# Fitting a nanobody to the helices of LYR motif-containing protein 2

A tryptophan stands out in this helical site, its broad ring surrounded by aliphatic and charged side chains. The target is LYR motif-containing protein 2 from a gastropod, possibly a single domain of it, and the binder is a nanobody. All structures and binding effects here come from structure prediction, not from the bench.

Target: MQFILRSEVLKLYRSFLRLSYKVEDKARRKELQYWIRSDFDSNKNHTEEEVIKMAISRGKLSLRELEQTIMIAK

Starting nanobody: QVQLQESGGGLVQAGGSLRLSCAASGSFFRIDRMGWYRQAPGKQRELVAHSTRGEPTKYADSVKGRFTISRDNAKNTVYLQMNSLKPEDTAVYYCNAEDSFLLSPPEEYWGQGTQVTVSS

Computed backbone of the complex, before any changes:
Amino acid sequence: MQFILRSEVLKLYRSFLRLSYKVEDKARRKELQYWIRSDFDSNKNHTEEEVIKMAISRGKLSLRELEQTIMIAK
Amino acid sequence: QVQLQESGGGLVQAGGSLRLSCAASGSFFRIDRMGWYRQAPGKQRELVAHSTRGEPTKYADSVKGRFTISRDNAKNTVYLQMNSLKPEDTAVYYCNAEDSFLLSPPEEYWGQGTQVTVSS
Repeated sequence: MQFILRSEVLKLYRSFLRLSYKVEDKARRKELQYWIRSDFDSNKNHTEEEVIKMAISRGKLSLRELEQTIMIAK
Repeated sequence: QVQLQESGGGLVQAGGSLRLSCAASGSFFRIDRMGWYRQAPGKQRELVAHSTRGEPTKYADSVKGRFTISRDNAKNTVYLQMNSLKPEDTAVYYCNAEDSFLLSPPEEYWGQGTQVTVSS
């Protein structure tokens, strides 16, 4: 279970970073990448399975929202 | 860091109208929940109205039928149309937003407030 959850977190992290490179403005792109890294770092030390699952669920929703926001902007 | 900027407050006679605006900046998302609270001198801050994506709008009983909240999601801006104003509506009106980002739980943000004064 735990290695599956860590794999999901890493998958989300890579997905957010990939999406960030669609932001054309370099300053905004760097700001977004800072937010991604900061949020991941804040959540990397969770040990409770349910806390990790809730974080993954929030991450999946946020990825969808960010993708829509970037598509609307260009 | 989400920042909220309120505008539209002022002095108005009873029975009049005002429209408050609150623009959110610094988010990469459309903000999930935005709303208005108010605080009169010596009283507790109370909910006036809030709008959450995918949910019905909620109003305090004291303002139902008189106040209307609306949102412009493209601008991350919330409005409060205040009609049939009464002296008891006199308060500082605060914009509130709740937003989440990535893996973290939702975080709450507040504006600095805008004064609304209703004279008789």

Numbering runs sequentially along each chain and follows no antibody scheme.

The tryptophan is target Trp35, initially touched by Phe28 of the binder's CDR1 and Phe101 of its CDR3. The binder's Phe29 rests against target Ser62, Glu65 and Leu66, while Arg53 in CDR2 forms a salt bridge with that glutamate. CDR3 residues 102–104 hydrogen-bond to target Asp39, Asn43, Arg58, Gly59 and Ser62.

## 1. F28I + L103D + S104N

Predicted affinity decreases, and the mutant cannot be placed reliably. In the starting binder, Phe28 lies against target Arg28, Glu31, Leu32 and Trp35, Leu103 against Phe40, Asn43 and Ala55, and Ser104 hydrogen-bonds to Asp39 and Asn43. Putting a carboxylate in a partly nonpolar spot near target Asp39 could be costly, but the mutations cannot be judged separately.

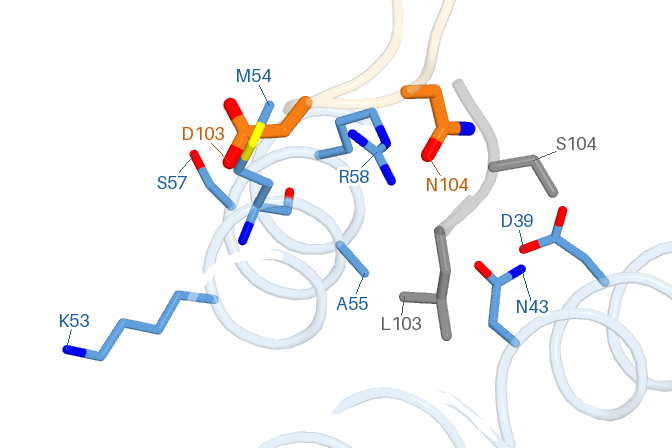
L103D + S104N overlaid on the earlier pose near target Asp39, Asn43 and Ala55, with old side chains gray, new ones orange and target residues blue. These views use one predicted model apiece and draw its polar contacts as dashes; only those that persist from model to model count as bonds in the text.

## 2. R30F + P105G

The modelled interface deteriorates, leaving no dependable pose. Binder Arg30 only grazes target Glu65, Gln68 and Thr69, while Pro105 leans on target Arg58. Phenylalanine removes a positive charge near the glutamate, and glycine probably loosens CDR3. Either could matter.

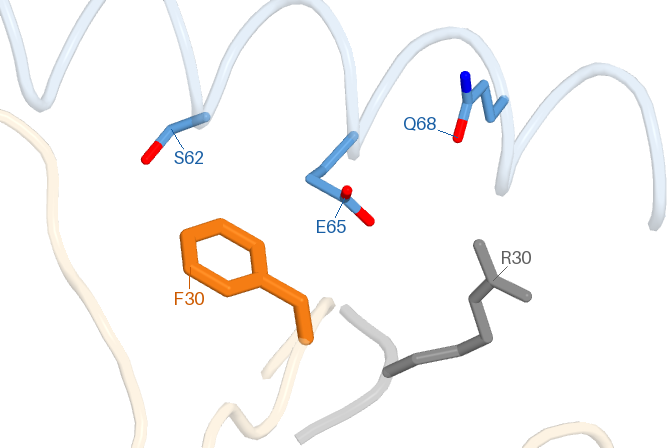
R30F overlaid on the earlier pose, with target Ser62, Glu65 and Gln68.

## 3. F28I + F29I

With these CDR1 mutations, predicted affinity decreases and placement becomes uncertain. The original rings cover target Leu32, Trp35 and Leu66. Isoleucine is also hydrophobic, so the result suggests that size or flatness matters at one or both positions.

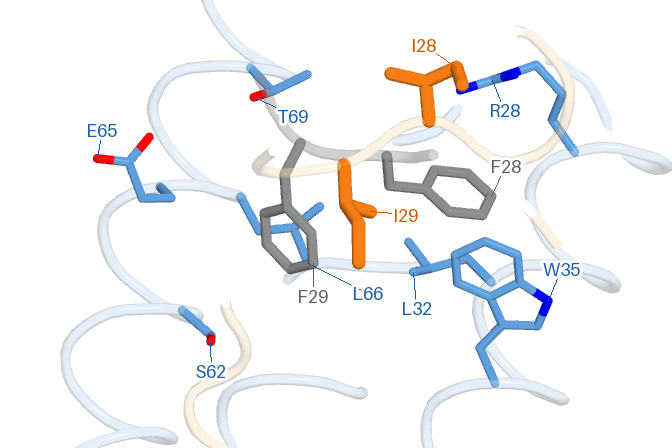
F28I + F29I overlaid on the earlier pose, with target Leu32, Trp35 and Leu66.

## 4. L103V + P105R

This CDR3 pair makes the modelled interface deteriorate, and its new contacts cannot be trusted. Valine may be too short to reach target Phe40 and Ala55 as leucine does. Arginine replaces the proline beside target Arg58, possibly bringing like charges together.

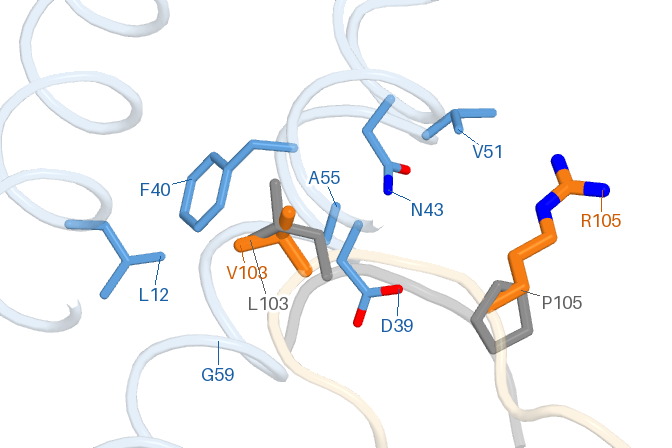
L103V + P105R, with target Asp39, Phe40, Asn43 and Ala55.

## 5. F28N + F29A + R53Y

Predicted affinity decreases, with no reliable binding mode. The mutant gives up the CDR1 rings that meet target Trp35 and Leu66, along with the charge that pairs with target Glu65. Any of these losses could contribute. The starting nanobody remains the best design so far.

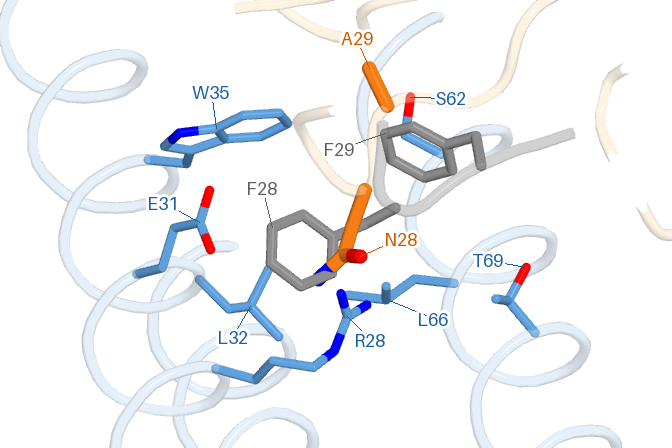
F28N + F29A overlaid on the earlier pose, with target Leu32, Trp35 and Leu66.

## 6. R53K + S100Q

The modelled interface improves, and both mutations are carried forward. Lys53 does not hold the salt bridge that arginine made with target Glu65. Gln100 brushes target Trp35 and Glu65, where serine had no lasting contact. Elsewhere, binder Phe29 and Leu102 gain contact with Trp35, and the Phe101 backbone bonds to target Ser62. The benefit may lie in this resettling of the loops, though neither mutation is isolated.

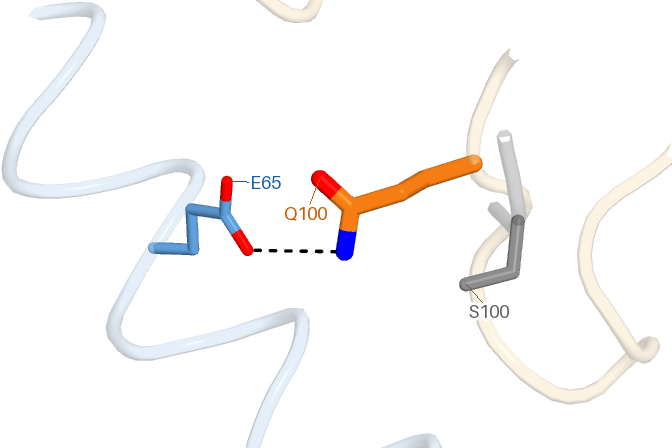
S100Q beside target Glu65.

## 7. S27D + F28D

Against the new best design so far, predicted affinity decreases and the pose is unresolved. Binder Ser27 had a backbone hydrogen bond to target Arg28. Aspartates might seem suited to that arginine, but they also approach target Glu31 and remove the ring covering Leu32 and Trp35, probably a poor exchange.

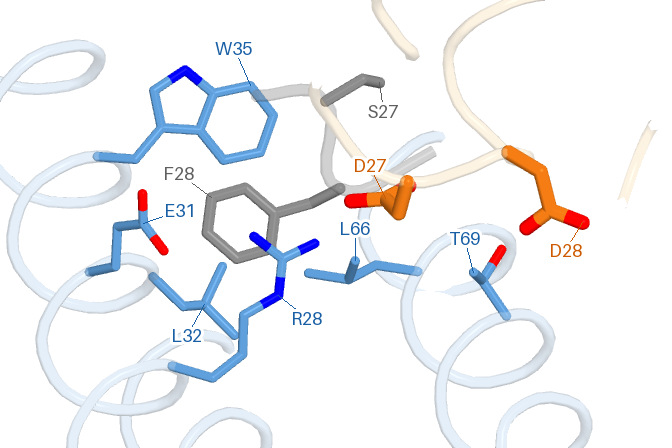
S27D + F28D overlaid on the earlier pose, with target Arg28, Glu31, Leu32 and Trp35.

## 8. F29Q + R30Y

The modelled interface deteriorates, and no trustworthy arrangement emerges. Binder Phe29 spans target Trp35, Ser62, Glu65 and Leu66, whereas Arg30 has no stable partner. Replacing the ring with polar glutamine is a plausible cause, although the tyrosine may contribute.

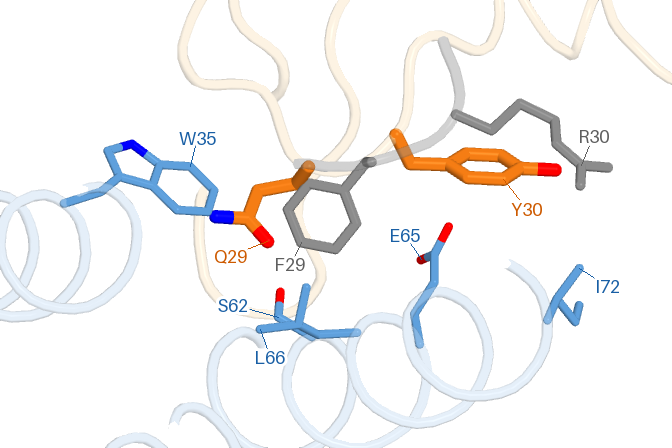
F29Q + R30Y overlaid on the earlier pose, with target Trp35, Glu65 and Leu66.

## 9. F28E + F29P

Predicted affinity decreases as the binder shifts position. Neither new residue keeps the contacts of the phenylalanine it replaces. Binder Arg30 finds target Trp35 and Asp39, but CDR3 loses backbone hydrogen bonds to target Asp39, Gly59 and Ser62. The CDR1 rings apparently help hold the other loop in register.

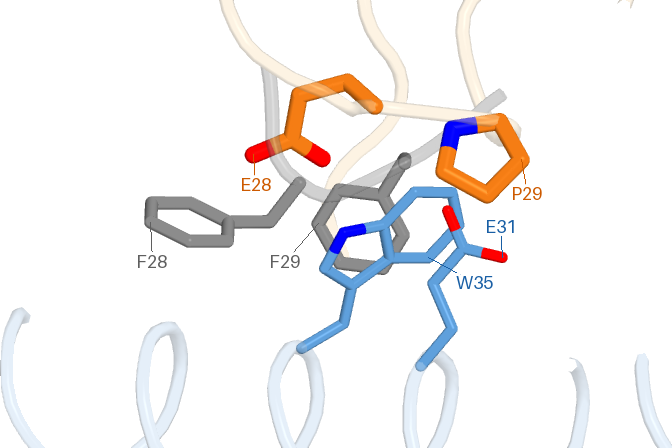
F28E + F29P near target Glu31 and Trp35, with the old binder overlaid on the new pose.

## 10. D99A + L102G

Predicted affinity increases greatly, making this the best design so far. Binder position 99 has no persistent contact before or after. Gly102 gives up leucine's contacts with target Phe16, Trp35, Ile36 and Asp39 but keeps the backbone bonds to Gly59 and Ser62.

The pose shifts, and binder Phe101 now lies against those same residues that leucine vacated, as well as Leu32. Removing one side chain seems to make room for a larger neighbour, though D99A may share the credit. In CDR1, Phe28 trades target Trp35 for Leu66, Phe29 leaves Glu65 and Leu66, and Arg30 reaches Leu61 and Glu65.

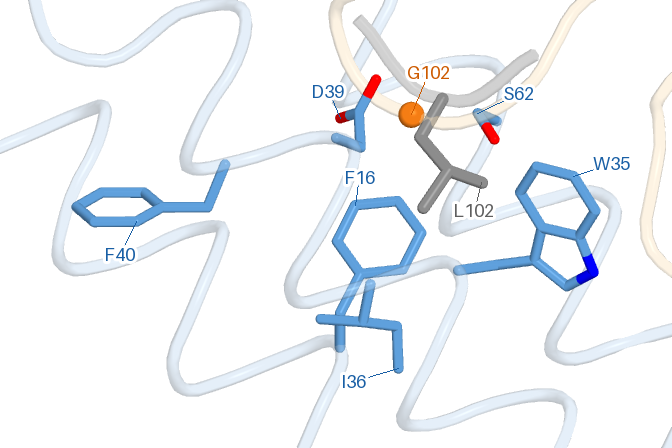
L102G, with target Phe16, Trp35, Ile36, Asp39 and Ser62.

## 11. L103M + S104N

Predicted affinity is essentially unchanged, so the pair is set aside. Like leucine, the binder's Met103 touches target Val9, Asn43 and Ala55, while exchanging Gly59 for Leu12 and Asp39. Asn104 reproduces serine's hydrogen bonds to target Asp39, Asn43 and Arg58. Similar chemistry appears to do a similar job.

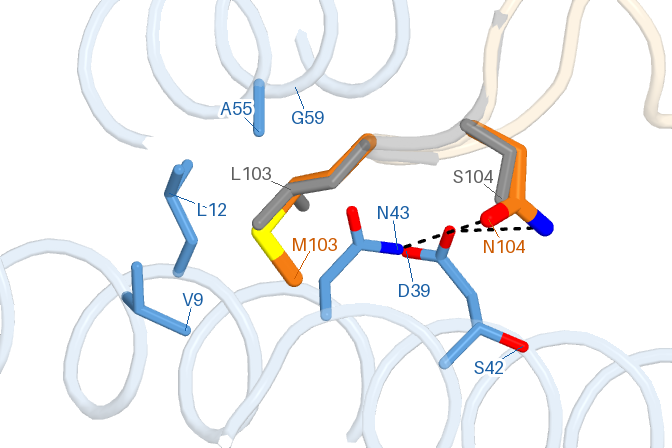
L103M + S104N, with target Val9, Leu12, Asp39, Asn43 and Ala55.

## 12. E55G + S104N

The modelled interface holds about level, and the mutant is not adopted. Position 55 in CDR2 stays clear of the target as either residue. Asn104 again preserves the bonds to target Asp39, Asn43 and Arg58, suggesting that either small polar side chain serves.

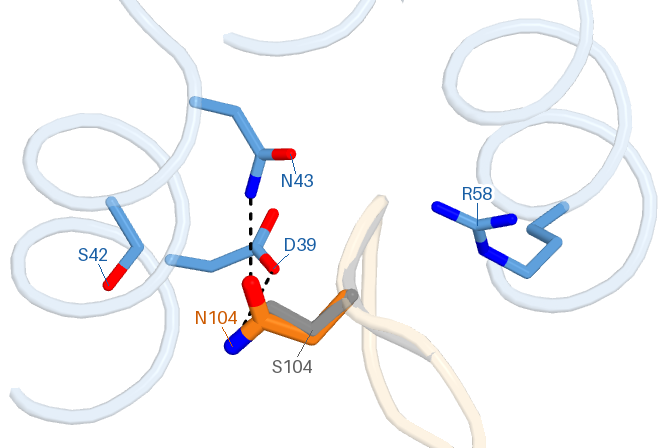
S104N, with target Asp39, Asn43 and Arg58.

## 13. F101W + L103M

Here predicted affinity decreases, despite a new hydrogen bond from binder Gln100 to target Ser62. Trp101 retains target Phe16, Trp35 and Asp39 but loses Leu32 and Ile36. Met103 reaches target Leu12 and Phe40. Since methionine was tolerated in mutant 11, the likelier problem is a bulky indole fitting less snugly than phenylalanine.

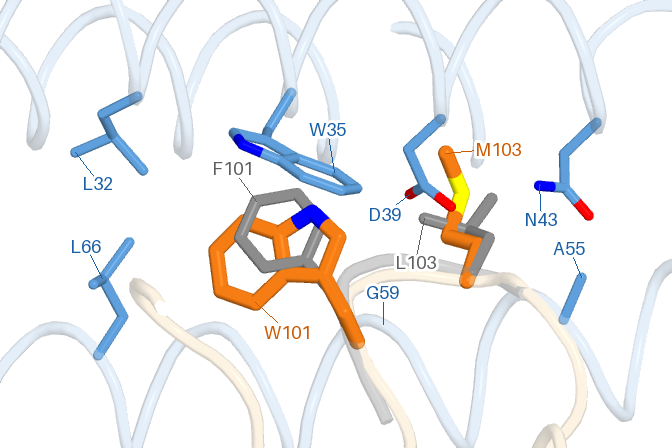
F101W + L103M, with target Leu32, Trp35, Asp39 and Ala55.

## 14. E98R + L103M + S104N

The modelled interface improves, and all three mutations enter the best design so far. Binder Met103 and Asn104 behave as in mutant 11, so the comparison singles out E98R, at least in this background. Yet position 98 makes no sustained target contact as either residue. Binder Arg30 gains contact with target Ser62 and a salt bridge to Glu65, while Gln100 leaves Arg58. The charge reversal may act indirectly, through loop shape or overall electrostatics.

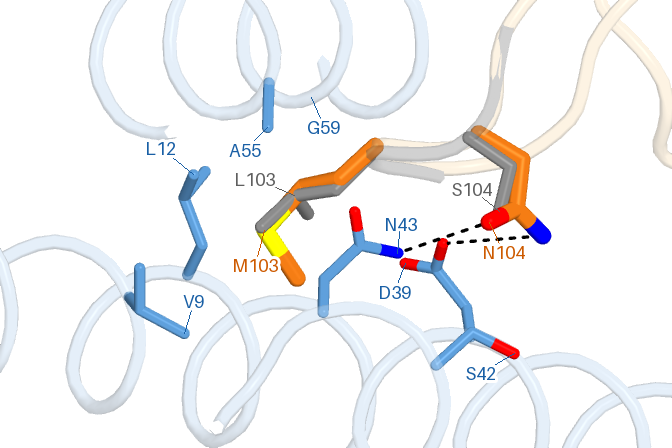
L103M + S104N, with target Val9, Leu12, Asp39 and Asn43.

## 15. G102L + M103L

Predicted affinity decreases sharply. The restored Leu102 touches target Phe16, Ile36 and Asp39, but its backbone bond to Gly59 disappears. Leu103 moves from target Val9 and Leu12 toward Tyr13 and Phe16, and binder Gln1 and Phe29 lose Trp35. Because leucine at 103 worked beside glycine in mutant 10, crowding at 102 is the more probable cause.

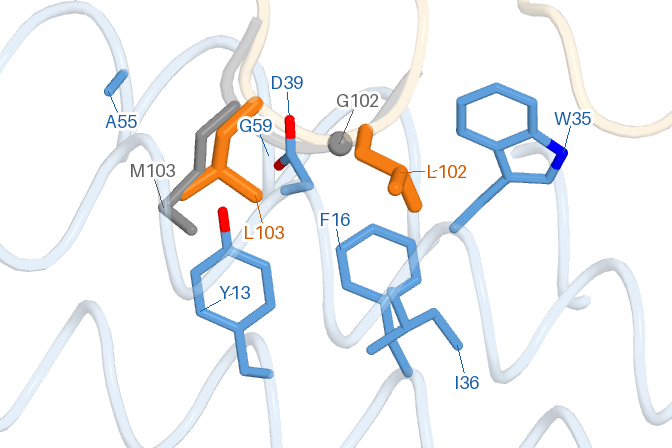
G102L + M103L, with target Tyr13, Phe16, Ile36 and Gly59.

## 16. I31P + N104I

The modelled interface deteriorates severely. Isoleucine at 104 cannot make asparagine's side-chain hydrogen bonds to target Asp39 and Asn43, and the backbone bond to Arg58 also goes. Pro31 loses a faint contact with target Glu65 and may distort CDR1, where Phe29 leaves Trp35. Both mutations are plausible culprits.

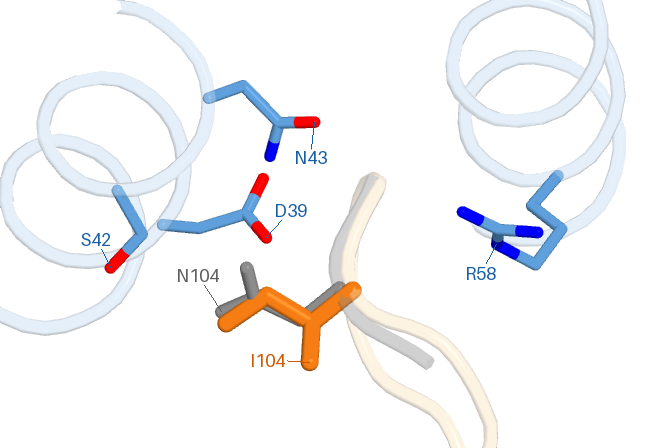
N104I, with target Asp39, Asn43 and Arg58.

## 17. Q100R + M103L

Predicted affinity decreases. Gln100 only skimmed target Arg58 and Ser62, whereas Arg100 forms a salt bridge with Glu65. However, binder Lys53, which by now pairs with that glutamate, loses its bridge, and Arg30 leaves target Leu61 and Ser62. Leu103 keeps the backbone bonds but no longer reaches target Leu12. The new arginine may simply displace existing partners.

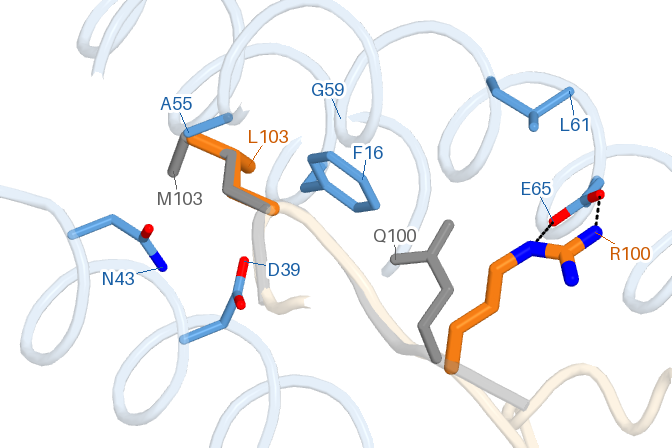
Q100R + M103L, with target Asp39, Ala55, Leu61 and Glu65.

## What this target wants from a binder

The best design overall is mutant 14, carrying R53K + E98R + D99A + S100Q + L102G + L103M + S104N. Its predicted affinity is far above that of the start, with moderate confidence in the modelled interface.

Final nanobody: QVQLQESGGGLVQAGGSLRLSCAASGSFFRIDRMGWYRQAPGKQRELVAHSTKGEPTKYADSVKGRFTISRDNAKNTVYLQMNSLKPEDTAVYYCNARAQFGMNPPEEYWGQGTQVTVSS

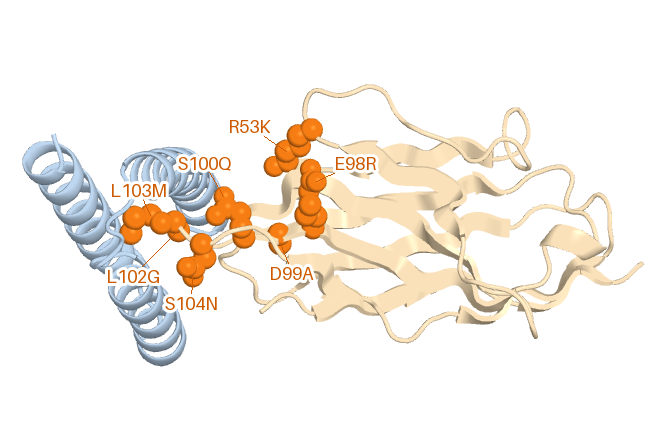
The final complex, with the target pale blue, the binder pale orange and side chains that differ from the start as orange spheres.

In CDR3, the predictions favor phenylalanine at 101 against target Phe16, Leu32, Trp35 and Ile36, followed by glycine at 102, whose backbone bonds to Gly59 and Ser62. Position 103 suits methionine or leucine near target Val9 and Ala55. Position 104 suits asparagine or serine, bonding to target Asp39 and Asn43, and Pro105 rests on target Arg58.

Outside that loop, they favor keeping Phe28 against target Leu32 and Leu66, Phe29 against Trp35, and positive residues at 30 and 53 near Glu65. Arginine at 98 appears to help without touching the target.

The mutations to avoid, mostly judged in combinations, are those that strip the CDR1 rings, add bulk at 101 or 102, shorten or charge 103, make 104 nonpolar, or crowd another arginine around target Glu65.